The starting design was an antibody Fv, a pair of heavy and light variable domains, set against PRTRC system protein C from Acidithiobacillus.

Target sequence: MQEAMQMKFMYNGVELPAPEGATPAQVKDDLAAAFYPELNTAEIRGPRIEGNTMVYEFVRAAGTKGKGGH

Starting design: VH: QVQLVQSGGEVKKPGASVKVSCKASGYTLTSGVVSWVRQAPGQGLEWMGWIFLASRFAKYAQKVQGRVSMTIDTHTSTANMELRSLRSDDTAVYYCAKIVTVRDEDGETKRYLVWGQGTTVTVSS VL: DVVMTQSPLSLPVTLGQPASISCRSSQSFSREEELAHFSWFQQRPGQSPRRLIYKNKPENSGVPDRFSGSGSGTDFTLKISRVEAEDVGVYYCMQESPQLFTFGGGTKVEIK

Residues are numbered sequentially along each chain, rather than by an antibody convention. Every structure and binding outcome described here was computed, not measured.

The heavy chain's first two binding loops gathered around D30 on a target helix, holding it mainly through backbone hydrogen bonds. Heavy W50 and F57 leaned on the target's proline-containing loop, while heavy R111 hydrogen-bonded to the backbone of target A33 and A34. The light chain covered target Y11, V14, F35 and Y36. Each candidate was built on the best design so far, called the parent.

## Candidate 1: heavy F52L

Heavy F52 rested against target D30 and L31. Modeling suggested that, with leucine in its place, the binder lost affinity, so the parent stayed. Leucine kept the D30 contact but no longer reached L31. It is as hydrophobic as a ring needs to be here, but probably filled the space less well.

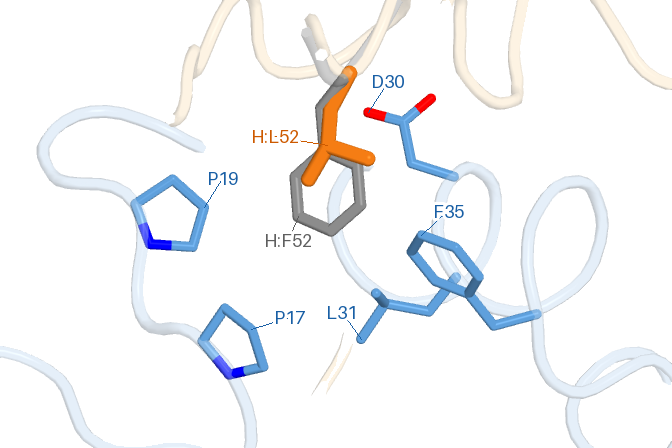
Heavy F52L near target P17, D30, L31 and F35, with the old side chain gray, the new one orange and target residues blue. Throughout, dashed lines are the polar contacts of just the one model drawn; some don't hold up in repeat predictions, and the text doesn't count them.

## Candidate 2: heavy A54G and T109G

Heavy A54 touched target Q26 and gave D30 a backbone hydrogen bond, while heavy T109 only grazed target H70. When both were modeled as glycine, the complex was destabilized, and the pair was dropped.

G54 kept its hydrogen bond but lost Q26, and G109 made no steady contact. The bonds from heavy L53 to target D30 and heavy R111 to target A34 also disappeared. Glycine may have loosened the loops, though neither substitution can be blamed alone.

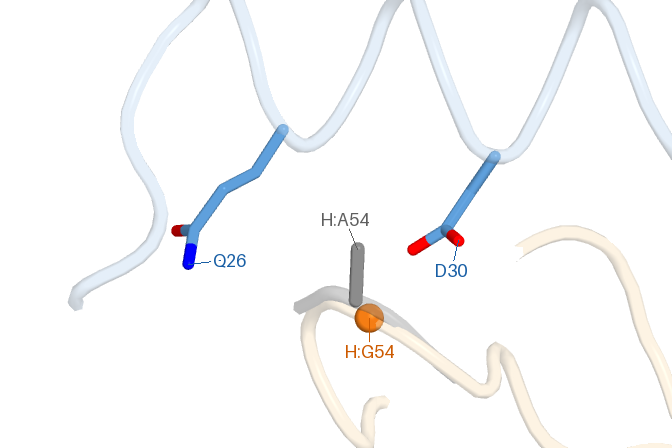
Heavy A54G beside target Q26 and D30.

## Candidate 3: heavy G32H

Heavy G32 hydrogen-bonded to target D30 through its backbone. With histidine there, the complex was predicted to form far less readily, and the parent was kept. The binder could not be placed reliably, perhaps because this close approach to the helix left no room for a bulky side chain.

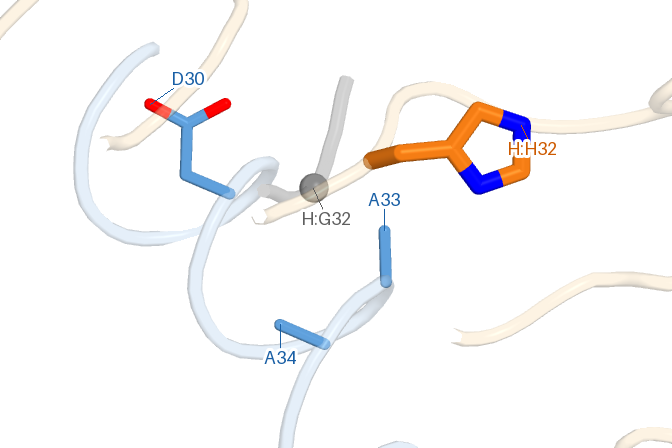
Heavy G32H with target D30, A33 and A34.

## Candidate 4: heavy S55A

Heavy S55 touched target P19 and hydrogen-bonded to D30 through both backbone and side chain. Alanine raised the predicted affinity, and this candidate became the parent.

The backbone bond survived, and light P98 gained contact with target L31. The hydroxyl was evidently dispensable. Burying a polar group means stripping away its water, and its hydrogen bond may not have repaid that cost.

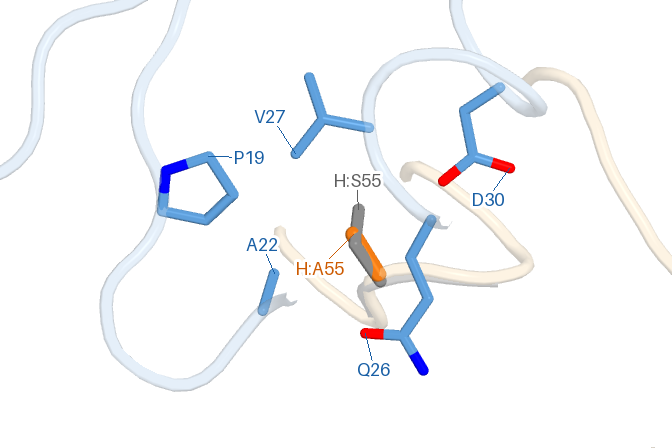
Heavy S55A among target P19, A22, Q26, V27 and D30.

## Candidate 5: heavy F52H

In this parent, heavy F52 contacted target P17, D30 and L31. The computed verdict on histidine was unfavorable, and phenylalanine stayed. H52 held D30 and L31 but lost P17, while light P98 picked up target L16. A smaller, more polar ring was probably a poorer partner for proline.

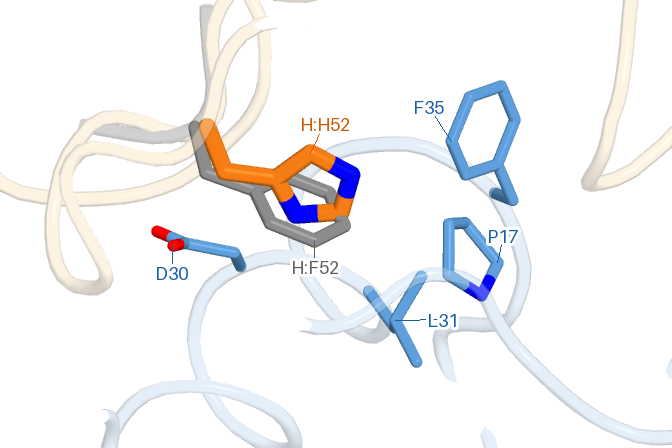
Heavy F52H with target P17, D30, L31 and F35.

## Candidate 6: heavy A54S

Heavy A54 still lay against target Q26, its backbone bonded to D30. Modeling suggested that the binder retained about the same affinity with serine, so the parent was unchanged. Both contacts persisted, and the added hydroxyl found no new target partner, which would explain the indifference.

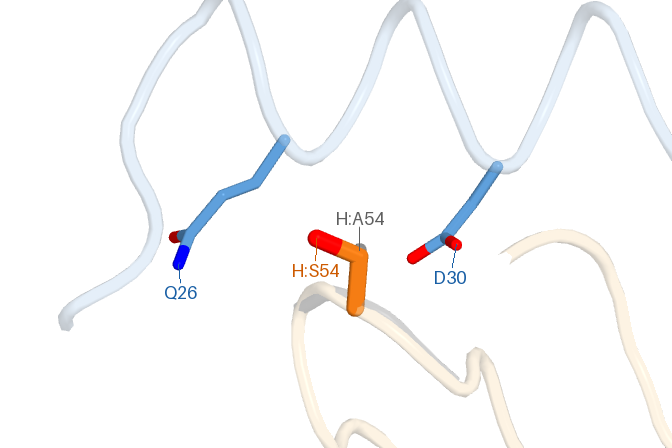
Heavy A54S next to target Q26 and D30.

## Candidate 7: heavy L53I and light L35Y

Heavy L53 brushed target D30. Light L35 nestled against target Y11, N12, V14 and Y36, with a backbone hydrogen bond to Y36. When the two substitutions were modeled together, the complex was destabilized, and neither was kept.

I53 still only brushed D30. Y35 preserved the Y11, V14 and Y36 interactions and formed a hydrogen bond to N12. These contacts did not explain the decline or show which substitution caused it.

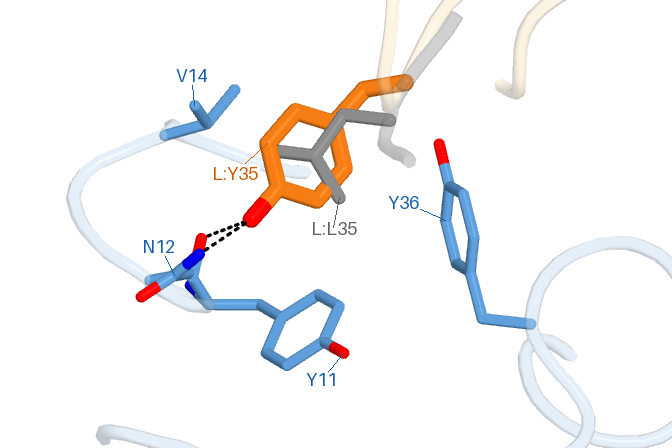
Light L35Y with target Y11, N12, V14 and Y36.

## Candidate 8: heavy F57L

Heavy F57 leaned on target P19. With leucine instead, the complex was expected to form more readily, making this the new parent.

L57 reached target G21 and A22 as well as P19. Heavy F52 gained target A18 and P19, and heavy A55 gained Q26, although contacts with target D29 and L31 and between light P98 and target P17 were lost. Leucine's shape seemed to let the heavy chain settle more closely against the target loop.

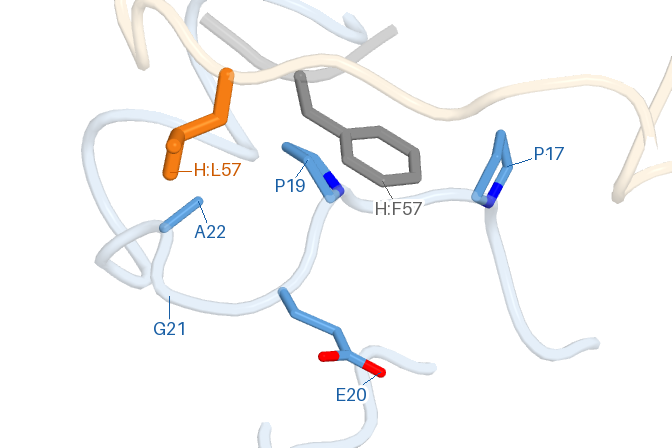
Heavy F57L along target P17, P19, E20, G21 and A22.

## Candidate 9: heavy A54S and light F101L

Heavy A54 contacted target Q26 and D30 as before, and light F101 touched target F35. Together, the substitutions raised the predicted affinity over the parent, and both were carried forward.

S54 kept alanine's contacts, L101 had no steady hold on the target, and light Q99 gained target P17. Since A54S had been neutral in an earlier parent, F101L may have helped by letting its loop resettle. It was never tested alone, however, so the credit belongs to the pair.

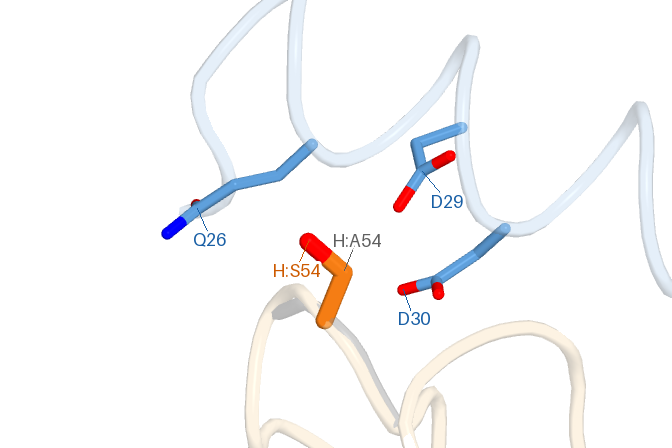
Heavy A54S with target Q26, D29 and D30.

## Candidate 10: heavy F52I

Heavy F52 now spanned target P17, A18, P19 and D30. Isoleucine was computed to be strongly unfavorable and was discarded. No dependable binding arrangement emerged. Like leucine, it lacks a flat ring, and its branch beside the backbone may have made the fit harder still.

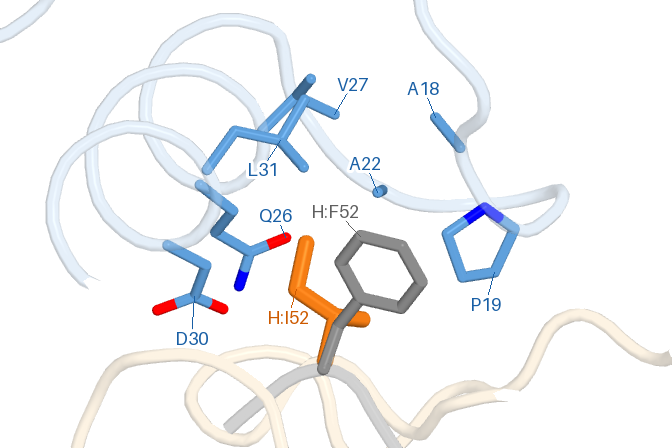
Heavy F52I amid target A18, P19, A22, Q26, V27, D30 and L31.

## Candidate 11: heavy I99K

Heavy I99 made only glancing contact with target A33 and A34. Modeling suggested that, upon I99K, the binder lost much of its affinity, so the parent stood.

Lysine touched those alanines just as lightly. Elsewhere, light H37 gained target F35, but heavy W50, F52 and A55 lost target P17, A18 and Q26, respectively. A charge in this nonpolar spot may have disturbed the surrounding loops.

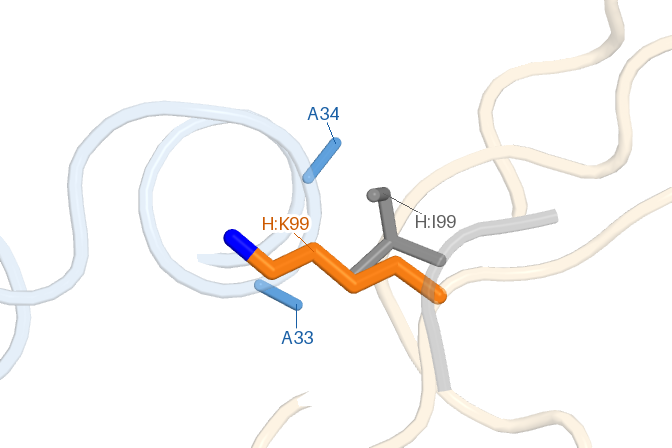
Heavy I99K near target A33 and A34.

## Candidate 12: light L35I and H37L

Light L35 contacted target Y11, V14 and Y36, including the backbone bond to Y36, and light H37 also touched Y36. When both substitutions were modeled, the complex was greatly destabilized, and they were set aside.

L37 reached target F35 and Y36, but I35 kept only V14. Light E32 and P98 lost target V14, and heavy V33 lost F35. The weakened hold around the target's tyrosines was a plausible cause, though the substitutions' separate effects were unknown.

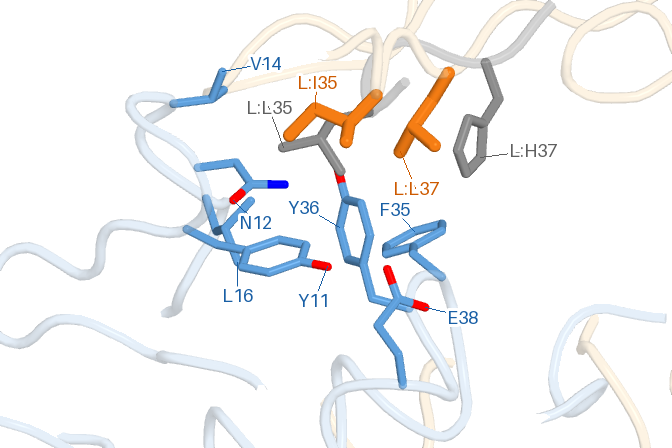
Light L35I and H37L with target Y11, V14, F35 and Y36.

## Candidate 13: heavy V33A

Heavy V33 sat against target A34 and F35. With alanine, the complex was predicted to form much less readily, and valine was retained.

A33 scarcely reached A34 and lost F35. Heavy F52 traded target P17 and A18 for L31 and F35, heavy S31 regained target D29, and heavy L53 lost its bond to D30. Removing valine's methyl groups probably left a gap that drew its neighbors out of position.

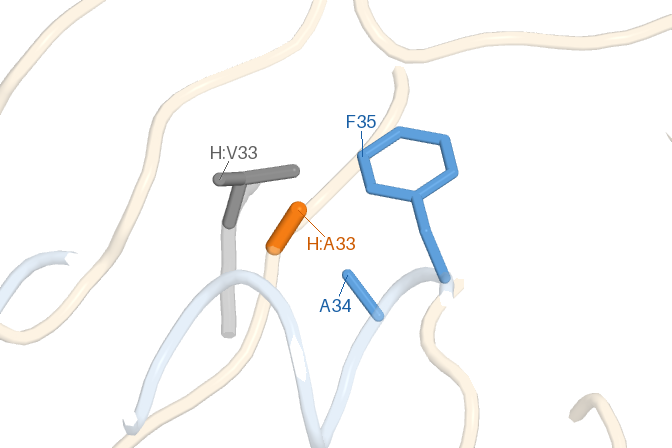
Heavy V33A beside target A34 and F35.

## Candidate 14: heavy G32R

Heavy G32 still offered its backbone to target D30. Arginine sharply lowered the predicted affinity, leaving the parent in place. As with histidine, the prediction gave no trustworthy placement. Crowding likely outweighed any attraction between the positive side chain and the target's nearby aspartates.

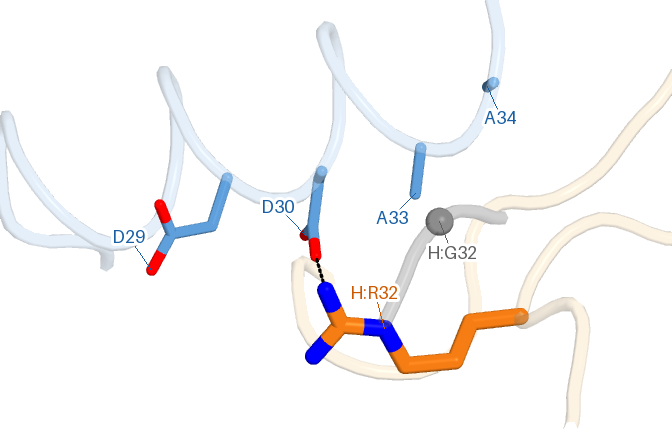
Heavy G32R with target D29, D30, A33 and A34.

## Candidate 15: heavy F52Y

Heavy F52 bridged target P17, A18, P19 and D30. Adding a hydroxyl to its ring was strongly unfavorable in the model, and the substitution was dropped.

Y52 kept only P19 and D30. Light H37 gained target F35, but heavy V33 lost it, and light E32 and L35 lost target V14 and Y11, respectively. Together with the other replacements, this suggested a site suited to phenylalanine's particular size, flatness and nonpolar character.

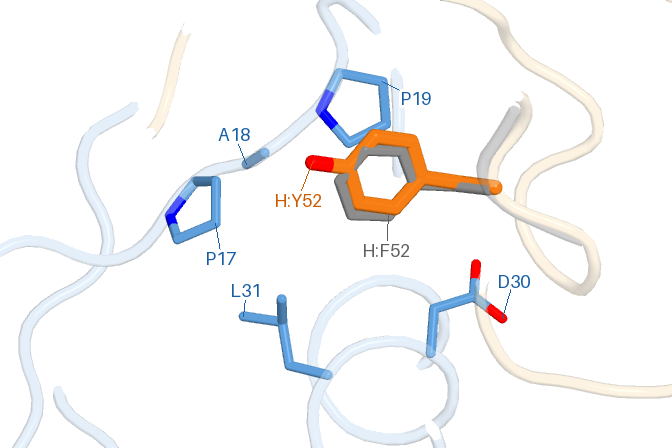
Heavy F52Y with target P17, A18, P19, D30 and L31.

## Candidate 16: heavy L57I

Heavy L57 lay along target P19, G21 and A22. Modeling suggested that the binder lost a great deal of affinity with isoleucine, so leucine stayed.

I57 lost G21, heavy W50 and F52 lost target P17, and heavy V33 lost F35. New contacts with target Q26, D29 and F35 from other residues apparently did not compensate. Leucine and isoleucine are isomers, so the position of the branch probably mattered more than size.

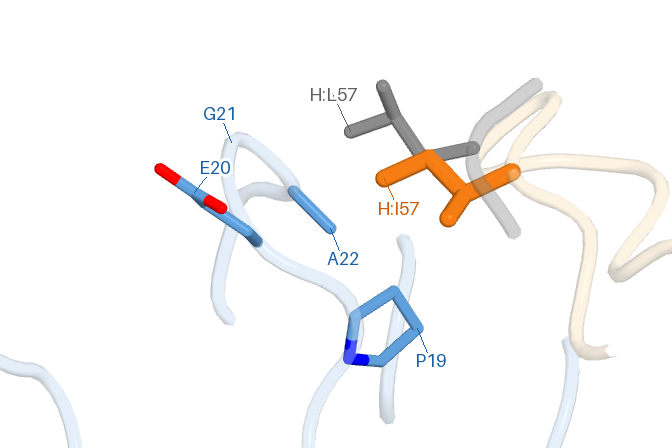
Heavy L57I along target P19, E20, G21 and A22.

## What the predictions favored

The best design was candidate 9, carrying heavy A54S, S55A and F57L and light F101L. It was predicted to bind far better than the start, with a confidently modeled interface.

Final design: VH: QVQLVQSGGEVKKPGASVKVSCKASGYTLTSGVVSWVRQAPGQGLEWMGWIFLSARLAKYAQKVQGRVSMTIDTHTSTANMELRSLRSDDTAVYYCAKIVTVRDEDGETKRYLVWGQGTTVTVSS VL: DVVMTQSPLSLPVTLGQPASISCRSSQSFSREEELAHFSWFQQRPGQSPRRLIYKNKPENSGVPDRFSGSGSGTDFTLKISRVEAEDVGVYYCMQESPQLLTFGGGTKVEIK

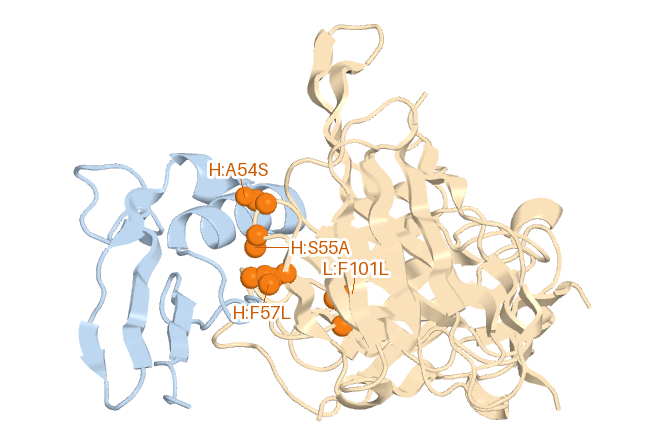
The whole final complex, with the target pale blue, the binder pale orange and side chains that differ from the start as orange spheres.

The predictions favored surrounding target D30 with backbone hydrogen bonds from heavy positions 32 and 53 to 55. That arrangement worked with glycine at 32, alanine or serine at 54, and alanine in preference to serine at 55. Around it, they favored closely fitted nonpolar side chains: heavy F52 and L57 along the target loop from P17 to A22, and heavy V33 against target A34 and F35, with heavy I99 nearby. Heavy W50 and R111 also contributed contacts but were never varied.

On the light chain, the favored design kept L35 and H37 against target Y36, while Q99 hydrogen-bonded to the backbone of target E15 and L16. The changes to avoid, by these predictions, were bulk at heavy 32, shrinking heavy 33, lysine at heavy 99, isoleucine at heavy 57, and replacing heavy F52 even with a close chemical relative.